# Nanobody design review: EthD domain-containing protein

Target, an EthD domain-containing protein: MSYITMVAYPAVADAKFNLQYYTNNHMQLVTKYWTEYGLLHWRVITFDAGPDGSKPYSVASTMTWKSIEGFQKAMASKSAAELVADLENFSDQPPIFLIGHVAASG

Starting nanobody, numbered sequentially along the chain: QVQLVESGGGLVRTGGSLRLSCAASGSIFTGLIKKWYRQAPGLQREWIATIYYEDEIEYASSVEGRFTGSRENEETVYLYLNNLEPEDTAVYYCEVVNVIIMRSYWGQGTQVTVSS

A model of the two together, with the target as the first chain:
């Protein structure tokens, strides 16, 4: 059963985010290291303000995994430590993380 | 939330051995990267070992060859302390690292005391 993860970076005042590094460097490492654990594909999203005019997040990535087990293995791997260390190269804010199974598709 | 408990400390003579355990529960992230540290009175905390997926383990040079880490399952890791010396006396801590949210969880620590 496929599993989805989303990593979202807050749009707080003075937050800095290097989108080109994230997409061209960081996410390439993610692909390199985590395809073996069943990472299928990812998307990077830059957000607009929502209908109420607020913009709580600026950038997110979504990732689709073959299974929750593959995701769990990736999180416990040596590459996970390297990818966390890489955060300082593109963001000065910690992200939030949303995870779950696909409940339905249309 | 992750709950984390260290155990297995105690008083042992020089040359003795102990097995410390670190058990994590409370989320699907129980299989996360686990690290062992120690802190002797008046000193800064010292990293000792990192336990990754499939028992890939890194050691500080100060303990390599004497201490051995292992993973029992997704929730529990061990640190085997062998050939203990008085200089190994410290509170031993386990850190569980959730790399995704950039957070660490710490246990209460377990005291190891090595007598002459």
């Amino acid at each position: 059963m496929s599993y989805i993860t989303m990593v979202a970076y807050p749009a707080v005042a003075d937050a800095k985010f290097n989108l080109q590094y994230y997409t061209n460097n960081h996410m390439q490492l993610v692909t390199k290291y985590w395809t073996e654990y069943g990472l299928l594909h990812w998307r990077v999203i830059t957000f607009d303000a929502g209908p109420d005019g607020s913009k709580p997040y600026s950038v997110a990535s979504t990732m689709t995994w073959k299974s929750i087990e593959g995701f769990q293995k990736a999180m416990a791997s040596k590459s996970a430590a390297e990818l966390v260390a890489d955060l300082e190269n593109f963001s000065d804010q910690p992200p939030i993380f949303l995870i779950g199974h696909v409940a339905a598709s249309g | 939330q992750v709950q984390l408990v260290e155990s297995g400390g105690g008083l042992v003579r020089t040359g003795g051995s102990l097995r410390l355990s670190c058990a994590a529960s409370g989320s699907i992230f129980t299989g996360l990267i686990k690290k062992w540290y120690r802190q002797a009175p008046g000193l800064q905390r010292e990293w000792i070992a990192t336990i990754y997926y499939e028992d890939e383990i890194e050691y500080a040079s100060s303990v390599e060859g004497r201490f051995t880490g292992s993973r029992e399952n997704e929730e529990t890791v061990y640190l085997y302390l062998n050939n203990l010396e008085p200089e190994d006396t410290a509170v031993y801590y386990c850190e569980v690292v959730n790399v995704i949210i950039m957070r660490s969880y710490w246990g209460q620590g377990t005291q190891v005391t090595v007598s002459s």

Every structure and effect described here comes from computational prediction, not from measurement.

## Val99Leu

The Val99Leu mutant's predicted affinity for the target increased. In the binder's CDR3, Val99 had rested against target Ala80 and Val84. Leucine kept both contacts and added target Ala81, so its extra carbon probably let it cover more of this nonpolar helix surface. The neighbouring binder residue, Ile100, also gained contact with target Phe71. This mutant became the working design.

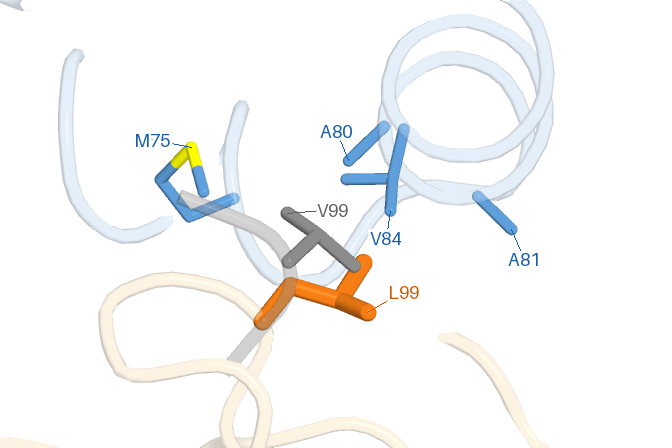
Val99Leu beside target Met75, Ala80, Ala81 and Val84, with the old side chain gray, the new one orange and the target's residues blue. Throughout, dashed lines are the polar contacts of just the one model drawn; the text counts only contacts that most of the models share.

## Thr30Arg/Tyr53Ser

In the predictions, Thr30Arg/Tyr53Ser appeared to boost binding. In CDR1, Thr30 had made no lasting contact, and arginine only grazed target Gln72. In CDR2, Ser53 preserved tyrosine's packing against target Lys73 and Ala76 and its main-chain hydrogen bond with Ala76, while adding a hydrogen bond to the Lys73 backbone. That bond is a plausible source of the gain, although the swaps were not tested separately. Both were carried forward.

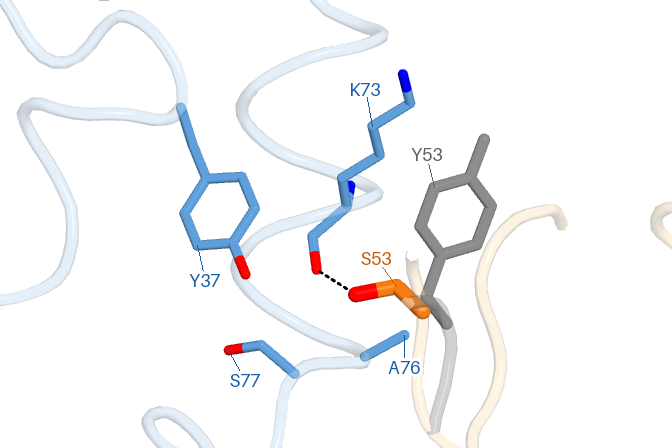
Tyr53Ser with target Tyr37, Lys73, Ala76 and Ser77.

## Ile33Thr/Ser53Trp

Ile33Thr/Ser53Trp was expected to weaken the complex greatly. Binder Ile33 and Ser53 had both sat against target Ala76, and the mutant could not be placed reliably on the target. Threonine offers less nonpolar surface than isoleucine, and tryptophan may have crowded the backbone hydrogen bonds, but no dependable structure was available to check either idea. Neither swap was kept.

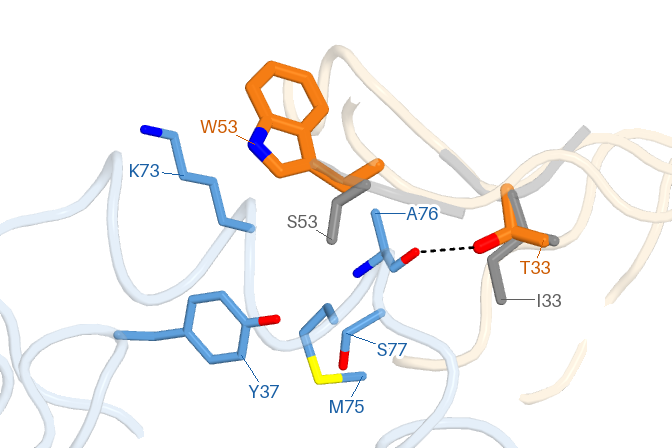
Ile33Thr/Ser53Trp with target Tyr37, Lys73, Met75, Ala76 and Ser77.

## Ile33Pro

Taken alone, Ile33Pro was predicted to give looser binding than the working design. Proline still touched target Ala76, but binder Tyr52, Leu99 and Ile100 lost contact with target Ser77, Ala80 and Phe71, respectively. Proline restricts the backbone and lacks an amide hydrogen, so it may have shifted how the loops met the target, at a cost that new contacts from binder Ile28 did not repay. Ile33 stayed.

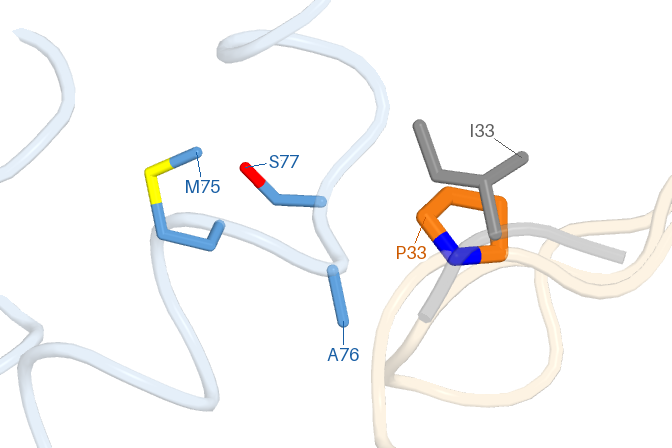
Ile33Pro with target Met75, Ala76 and Ser77.

## Ile28Ser/Gly31Leu

After Ile28Ser/Gly31Leu, the computed affinity was higher. In CDR1, Ile28 had lacked a stable contact in the working design, and serine merely brushed target Gln72. Leu31 packed against Gln72, where glycine had only skimmed that residue and target Ala76. Between the swaps, binder Arg30 gained a salt bridge with target Glu69 and a hydrogen bond to Gln72. The benefit may have come from the added packing, a better-seated loop, or both. The pair joined the working design.

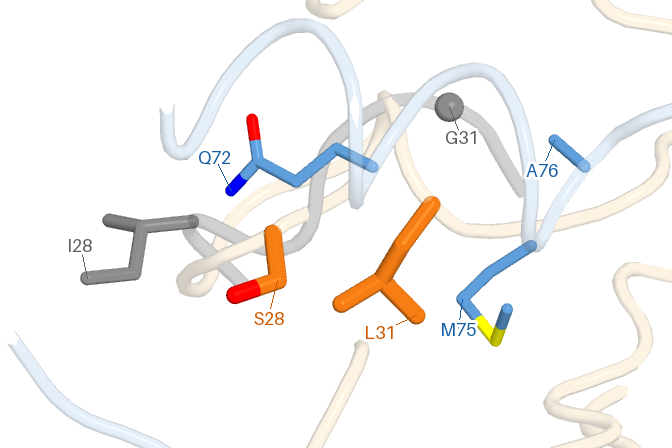
Ile28Ser/Gly31Leu with target Gln72, Met75 and Ala76.

## Glu58Leu

Frankly, the Glu58Leu mutant looked like a large step backward in predicted binding. Glu58 in CDR2 had formed a salt bridge with target Lys78, whereas leucine, with no charge to offer, hardly reached the lysine. Binder Arg30 also lost its salt bridge with target Glu69. Removing the charge partner of Lys78 was the most direct explanation, and Glu58 was retained.

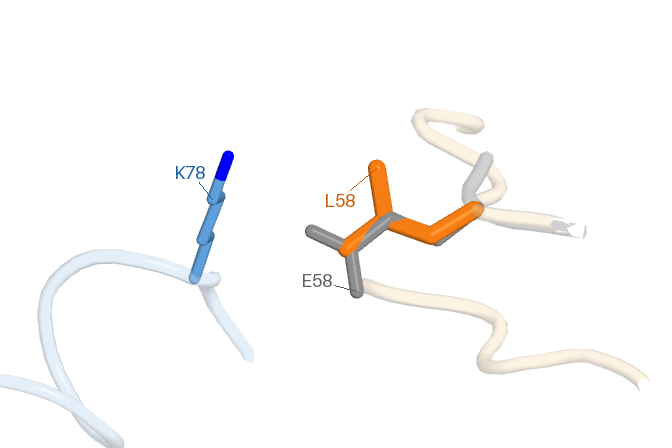
Glu58Leu with target Lys78.

## Ile33Tyr/Ile100Tyr

The Ile33Tyr/Ile100Tyr mutant's modelled affinity decreased sharply. Binder Tyr33 kept target Ala76 and added Ala81, while Tyr100 met the same target residues as isoleucine had: Phe71, Met75 and Phe97. Binder Arg30 lost its bonds to target Glu69 and Gln72. Contacts at the swapped positions did not explain the drop, though the larger, hydroxyl-bearing rings may have fitted these nonpolar sites poorly. Both isoleucines stayed.

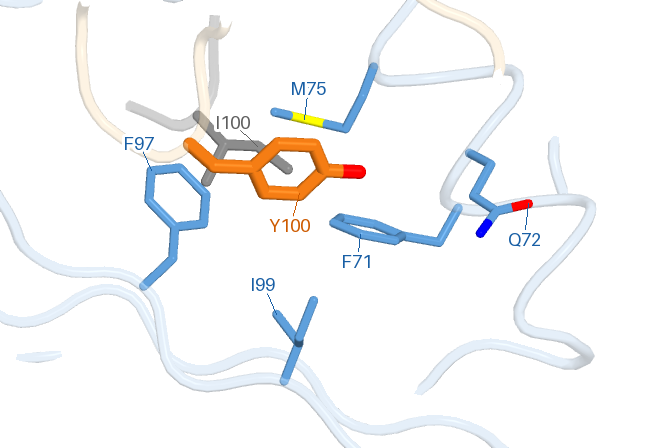
Ile100Tyr with target Phe71, Gln72, Met75, Phe97 and Ile99.

## Tyr52Glu/Ile100Ser

As modelled, Tyr52Glu/Ile100Ser appeared to compromise binding severely. Tyr52 in CDR2 had lain against target Ser77 and Lys78, and binder Ile100 against the hydrophobic patch around target Met75. No trustworthy binding arrangement emerged for the mutant. Each swap put a smaller, more polar side chain at a packing position, so either could have been responsible. Both were dropped.

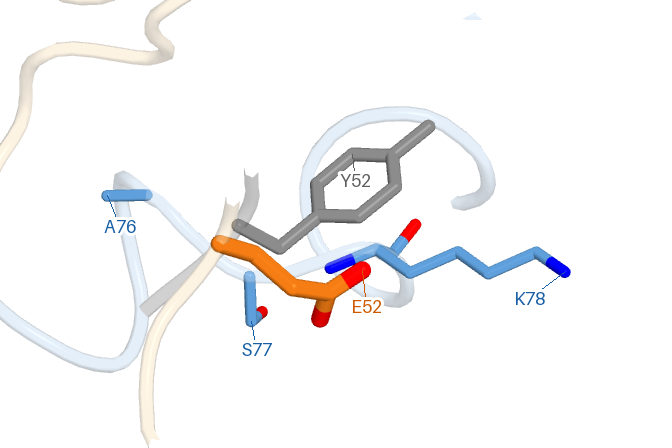
Tyr52Glu laid onto the working design's pose, with target Ala76, Ser77 and Lys78.

## Glu58Asp

Glu58Asp was expected to leave the strength of the complex about unchanged. Aspartate is one carbon shorter but still formed the salt bridge with target Lys78, and binder Glu54 picked up contact with target Lys73. Set beside Glu58Leu, this suggested that negative charge mattered more than exact length at position 58. The working design kept glutamate.

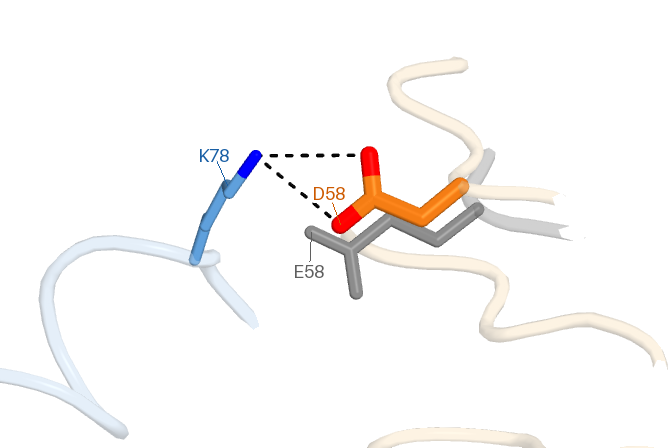
Glu58Asp with target Lys78.

## Glu54Ile

On its own, Glu54Ile was predicted to make binding far less tight than in the working design. Glu54 in CDR2 had only grazed target Tyr37, and isoleucine packed against it. Binder Asp55 and Met102 also gained contacts, with the target's Lys78 backbone and Pro95 respectively, while binder Arg30 lost its bonds to target Glu69 and Gln72. These mixed changes did not readily explain so large a decline. The swap was discarded.

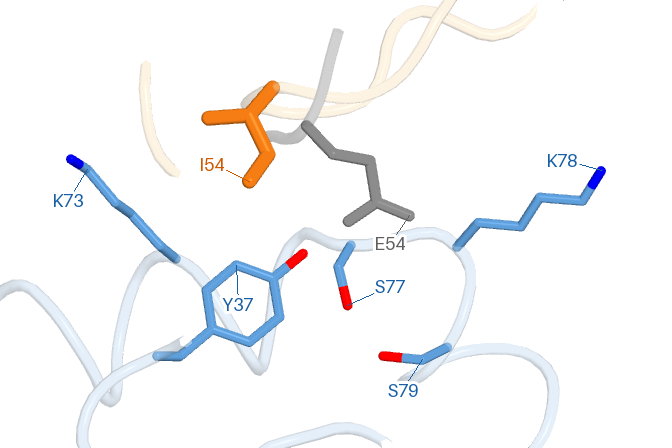
Glu54Ile with target Tyr37, Lys73, Ser77, Lys78 and Ser79.

## Glu56Asn/Leu99Glu

After Glu56Asn/Leu99Glu, the predicted affinity was much lower. Glu56 in CDR2 had packed against target Lys78, which asparagine scarcely reached. Binder Glu99 held on to target Val84 but gave up Ala80 and Ala81, and binder Arg30 again lost its polar bonds. A carboxylate is costly to strip of water against a nonpolar surface, making Glu99 a likely contributor, but the charge removed near Lys78 may also have mattered. Neither swap was adopted.

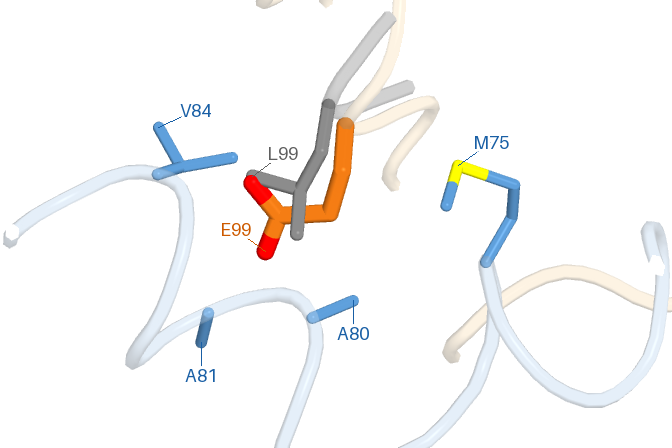
Leu99Glu with target Met75, Ala80, Ala81 and Val84.

## Ser28Gly/Ser53Gln

The Ser28Gly/Ser53Gln mutant looked like a wash for predicted binding. Gly28 lost serine's faint touch on target Gln72. Gln53 gave up the hydrogen bond to the target's Lys73 backbone but made one to target Tyr37, extended its packing to Tyr37 and Ser77, and kept the main-chain bond with Ala76. Binder Arg30 lost its bonds to target Glu69 and Gln72 here too, so that loss did not always bring a penalty. Gains and losses may have balanced, and the working design was left as it was.

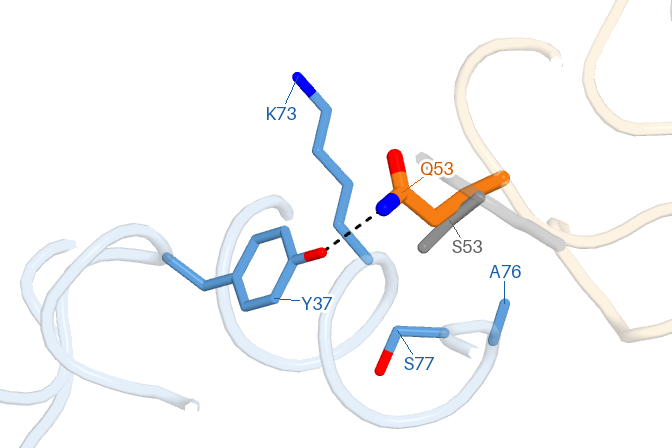
Ser53Gln with target Tyr37, Lys73, Ala76 and Ser77.

## Leu31Ala/Leu99Val

The Leu31Ala/Leu99Val mutant's computed affinity fell steeply. Binder Ala31 still touched target Gln72, but Val99 retained only Val84 from the target's Ala80, Ala81 and Val84 patch. Binder Phe29 gained contacts with target Phe71 and Met75, while binder Arg30 lost its polar bonds. The result agreed with the earlier advantage of leucine at position 99, although trimming position 31 may have added to the cost. Both leucines were retained.

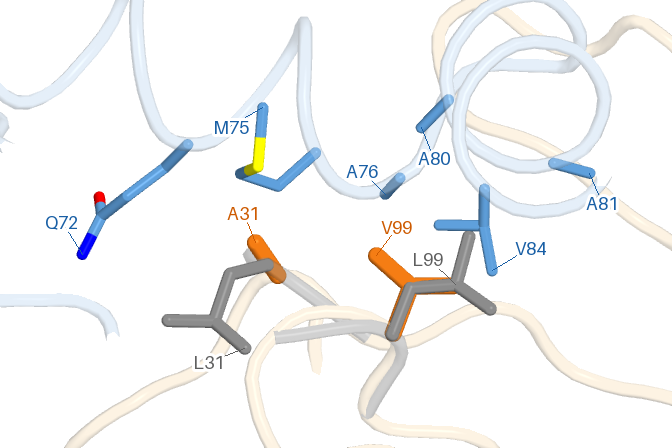
Leu31Ala/Leu99Val with target Gln72, Met75, Ala76, Ala80, Ala81 and Val84.

## Glu54Thr/Glu56Gln

By the predictions, Glu54Thr/Glu56Gln appeared to be neutral. Binder Thr54 packed against target Tyr37, and Gln56 preserved the contact with target Lys78. Binder Arg30 lost its polar bonds, while binder Phe29 gained target Phe71, Gln72 and Ile99. Neither negative charge therefore seemed essential, and the earlier Glu54Ile penalty may have reflected isoleucine's bulk or lack of polarity. The pair was not carried forward.

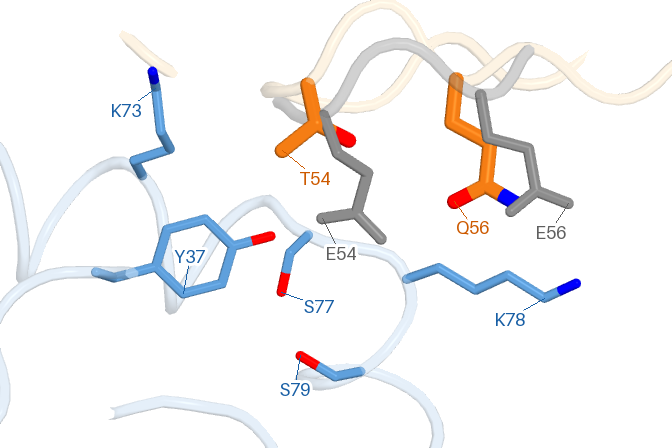
Glu54Thr/Glu56Gln with target Tyr37, Lys73, Ser77, Lys78 and Ser79.

## Leu31Met/Tyr52Glu

Leu31Met/Tyr52Glu was expected to weaken the complex substantially. The mutant had no reliable placement, so the fate of the contacts from binder Leu31 to target Gln72, and from binder Tyr52 to target Ser77 and Lys78, was unknown. Methionine is a fairly conservative replacement, and both mutants carrying Glu52 had behaved alike, which cast suspicion on the loss of tyrosine without isolating it. Neither swap was kept.

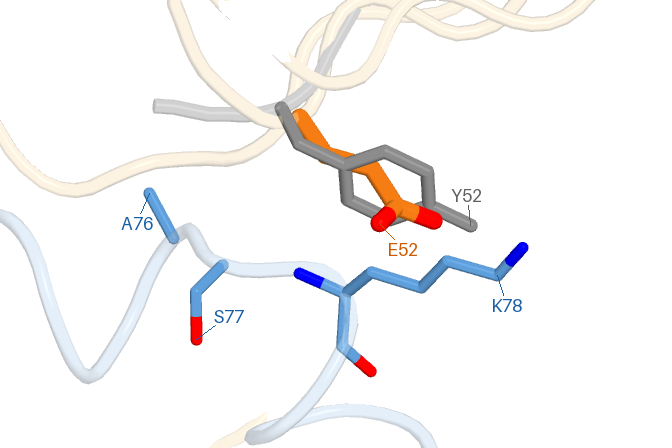
Tyr52Glu overlaid on the working design's pose, near target Ala76, Ser77 and Lys78.

## Leu31Val/Tyr52Lys

The Leu31Val/Tyr52Lys mutant was predicted to bind far less tightly than the working design. Again, no dependable complex was obtained. Binder Lys52 might have been repelled by target Lys78, but mutants with glutamate there had also fared badly, so lost tyrosine packing was the more consistent inference. The shorter, branched Val31 could also have disturbed CDR1. Both swaps were set aside.

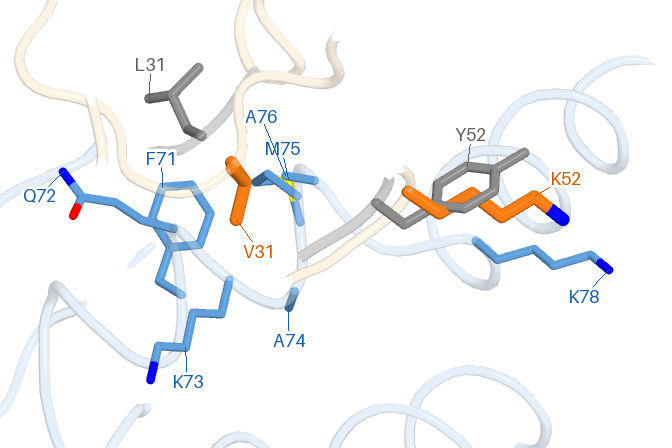
Leu31Val/Tyr52Lys laid onto the working design's pose, with target residues including Gln72, Met75, Ala76 and Lys78.

## Arg30Glu/Tyr52Phe

After Arg30Glu/Tyr52Phe, the modelled affinity was far lower. Binder Arg30 had engaged target Glu69, Gln72 and Lys73, whereas glutamate made no persistent contact. Binder Phe52 preserved the packing against target Ser77 and Lys78, and binder Leu99 lost target Ala81. Repulsion between Glu30 and target Glu69 was a plausible cause, although a role for the missing tyrosine hydroxyl could not be excluded. The working design did not change.

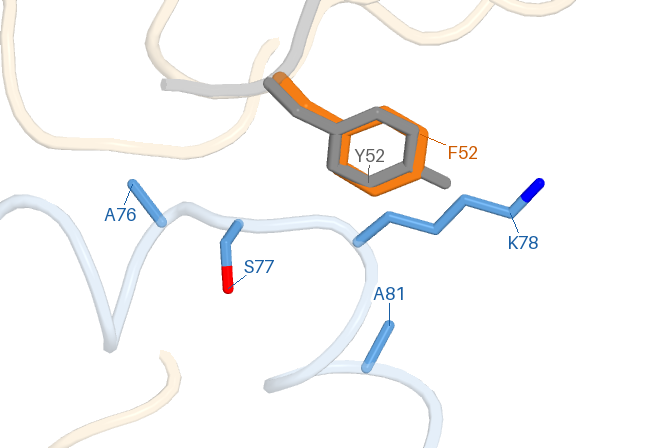
Tyr52Phe with target Ala76, Ser77, Lys78 and Ala81.

## Ser53Tyr/Leu99Val

The Ser53Tyr/Leu99Val mutant, which restored two starting residues, looked like a major step backward in predicted binding. Binder Tyr53 added contact with target Tyr37 but lost the hydrogen bond to the Lys73 backbone. Binder Val99 touched target Met75 and Val84 while leaving Ala80 and Ala81. In CDR1, Phe29 gained contacts and Arg30 lost its polar bonds. The result fitted the earlier gains involving these positions, and Ser53 and Leu99 stayed.

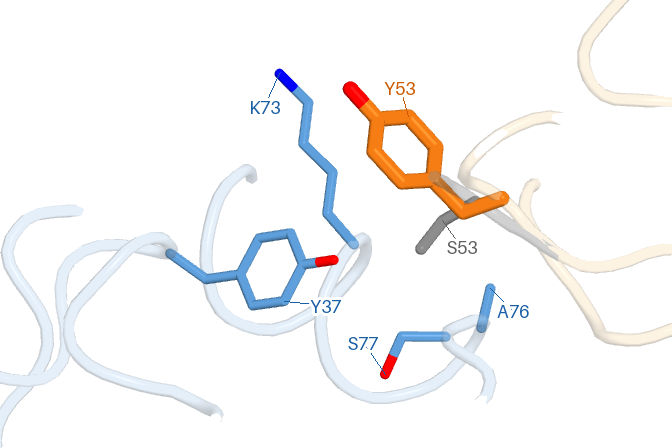
Ser53Tyr with target Tyr37, Lys73, Ala76 and Ser77.

## Leu32Phe/Tyr52Leu

The Leu32Phe/Tyr52Leu mutant's predicted affinity decreased greatly. Leu32 in CDR1 had only brushed target Ala76, while binder Tyr52 had covered target Ser77 and Lys78. The mutant could not be positioned with confidence. Leucine may have been a poor substitute for a flat aromatic ring, or the bulkier Phe32 may have distorted its loop. Neither swap was carried forward.

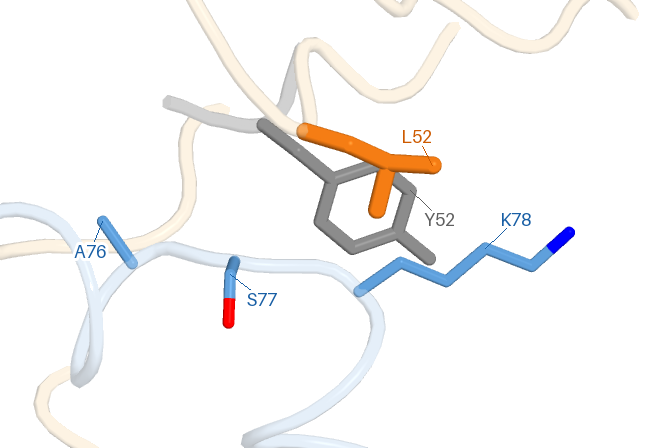
Tyr52Leu superimposed on the working design's pose, with target Ala76, Ser77 and Lys78.

## Ile28Ser/Thr30Arg/Gly31Leu/Tyr53Ser/Val99Leu

The best design overall combined these five swaps. It was predicted to bind far better than the starting nanobody, with moderate confidence in its modelled interface.

Final sequence: QVQLVESGGGLVRTGGSLRLSCAASGSSFRLLIKKWYRQAPGLQREWIATIYSEDEIEYASSVEGRFTGSRENEETVYLYLNNLEPEDTAVYYCEVVNLIIMRSYWGQGTQVTVSS

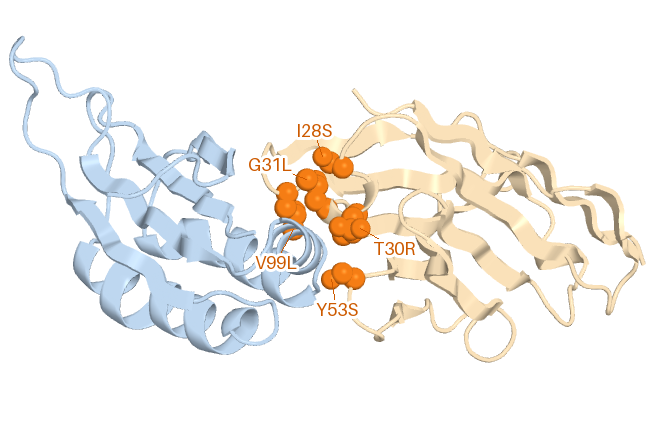
The whole final complex, with the target pale blue, the binder pale orange and the side chains that differ from the start as orange spheres.

## What this target wants from a binder

The predictions favored aliphatic side chains in CDR3. Binder Leu99 covered target Ala80, Ala81 and Val84, and its advantage over valine was the only gain traced to a single swap. Binder Ile100 met target Phe71, Met75 and Phe97.

In CDR2, they favored Tyr52 against target Ser77 and Lys78, together with an acid at position 58, either glutamate or aspartate, to pair with that lysine. Position 53 suited a polar, nonaromatic side chain alongside the main-chain bond to target Ala76: serine was kept, and glutamine was tolerated in a double mutant. Positions 54 and 56 together accepted neutral polar residues.

In CDR1, the favored combination was Arg30 near target Glu69, Leu31 against target Gln72 and Ile33 against target Ala76. The Arg30 salt bridge vanished in neutral mutants as well as poor ones, so its presence alone was a weak guide.

The single swaps that the predictions disfavored were Ile33Pro, Glu54Ile and Glu58Leu. Double mutants, where blame was less certain, also argued against replacing Tyr52, putting an acid at binder position 30 or 99, placing a large aromatic at 53, or exchanging Ile33 or Ile100 for tyrosine or a small polar residue.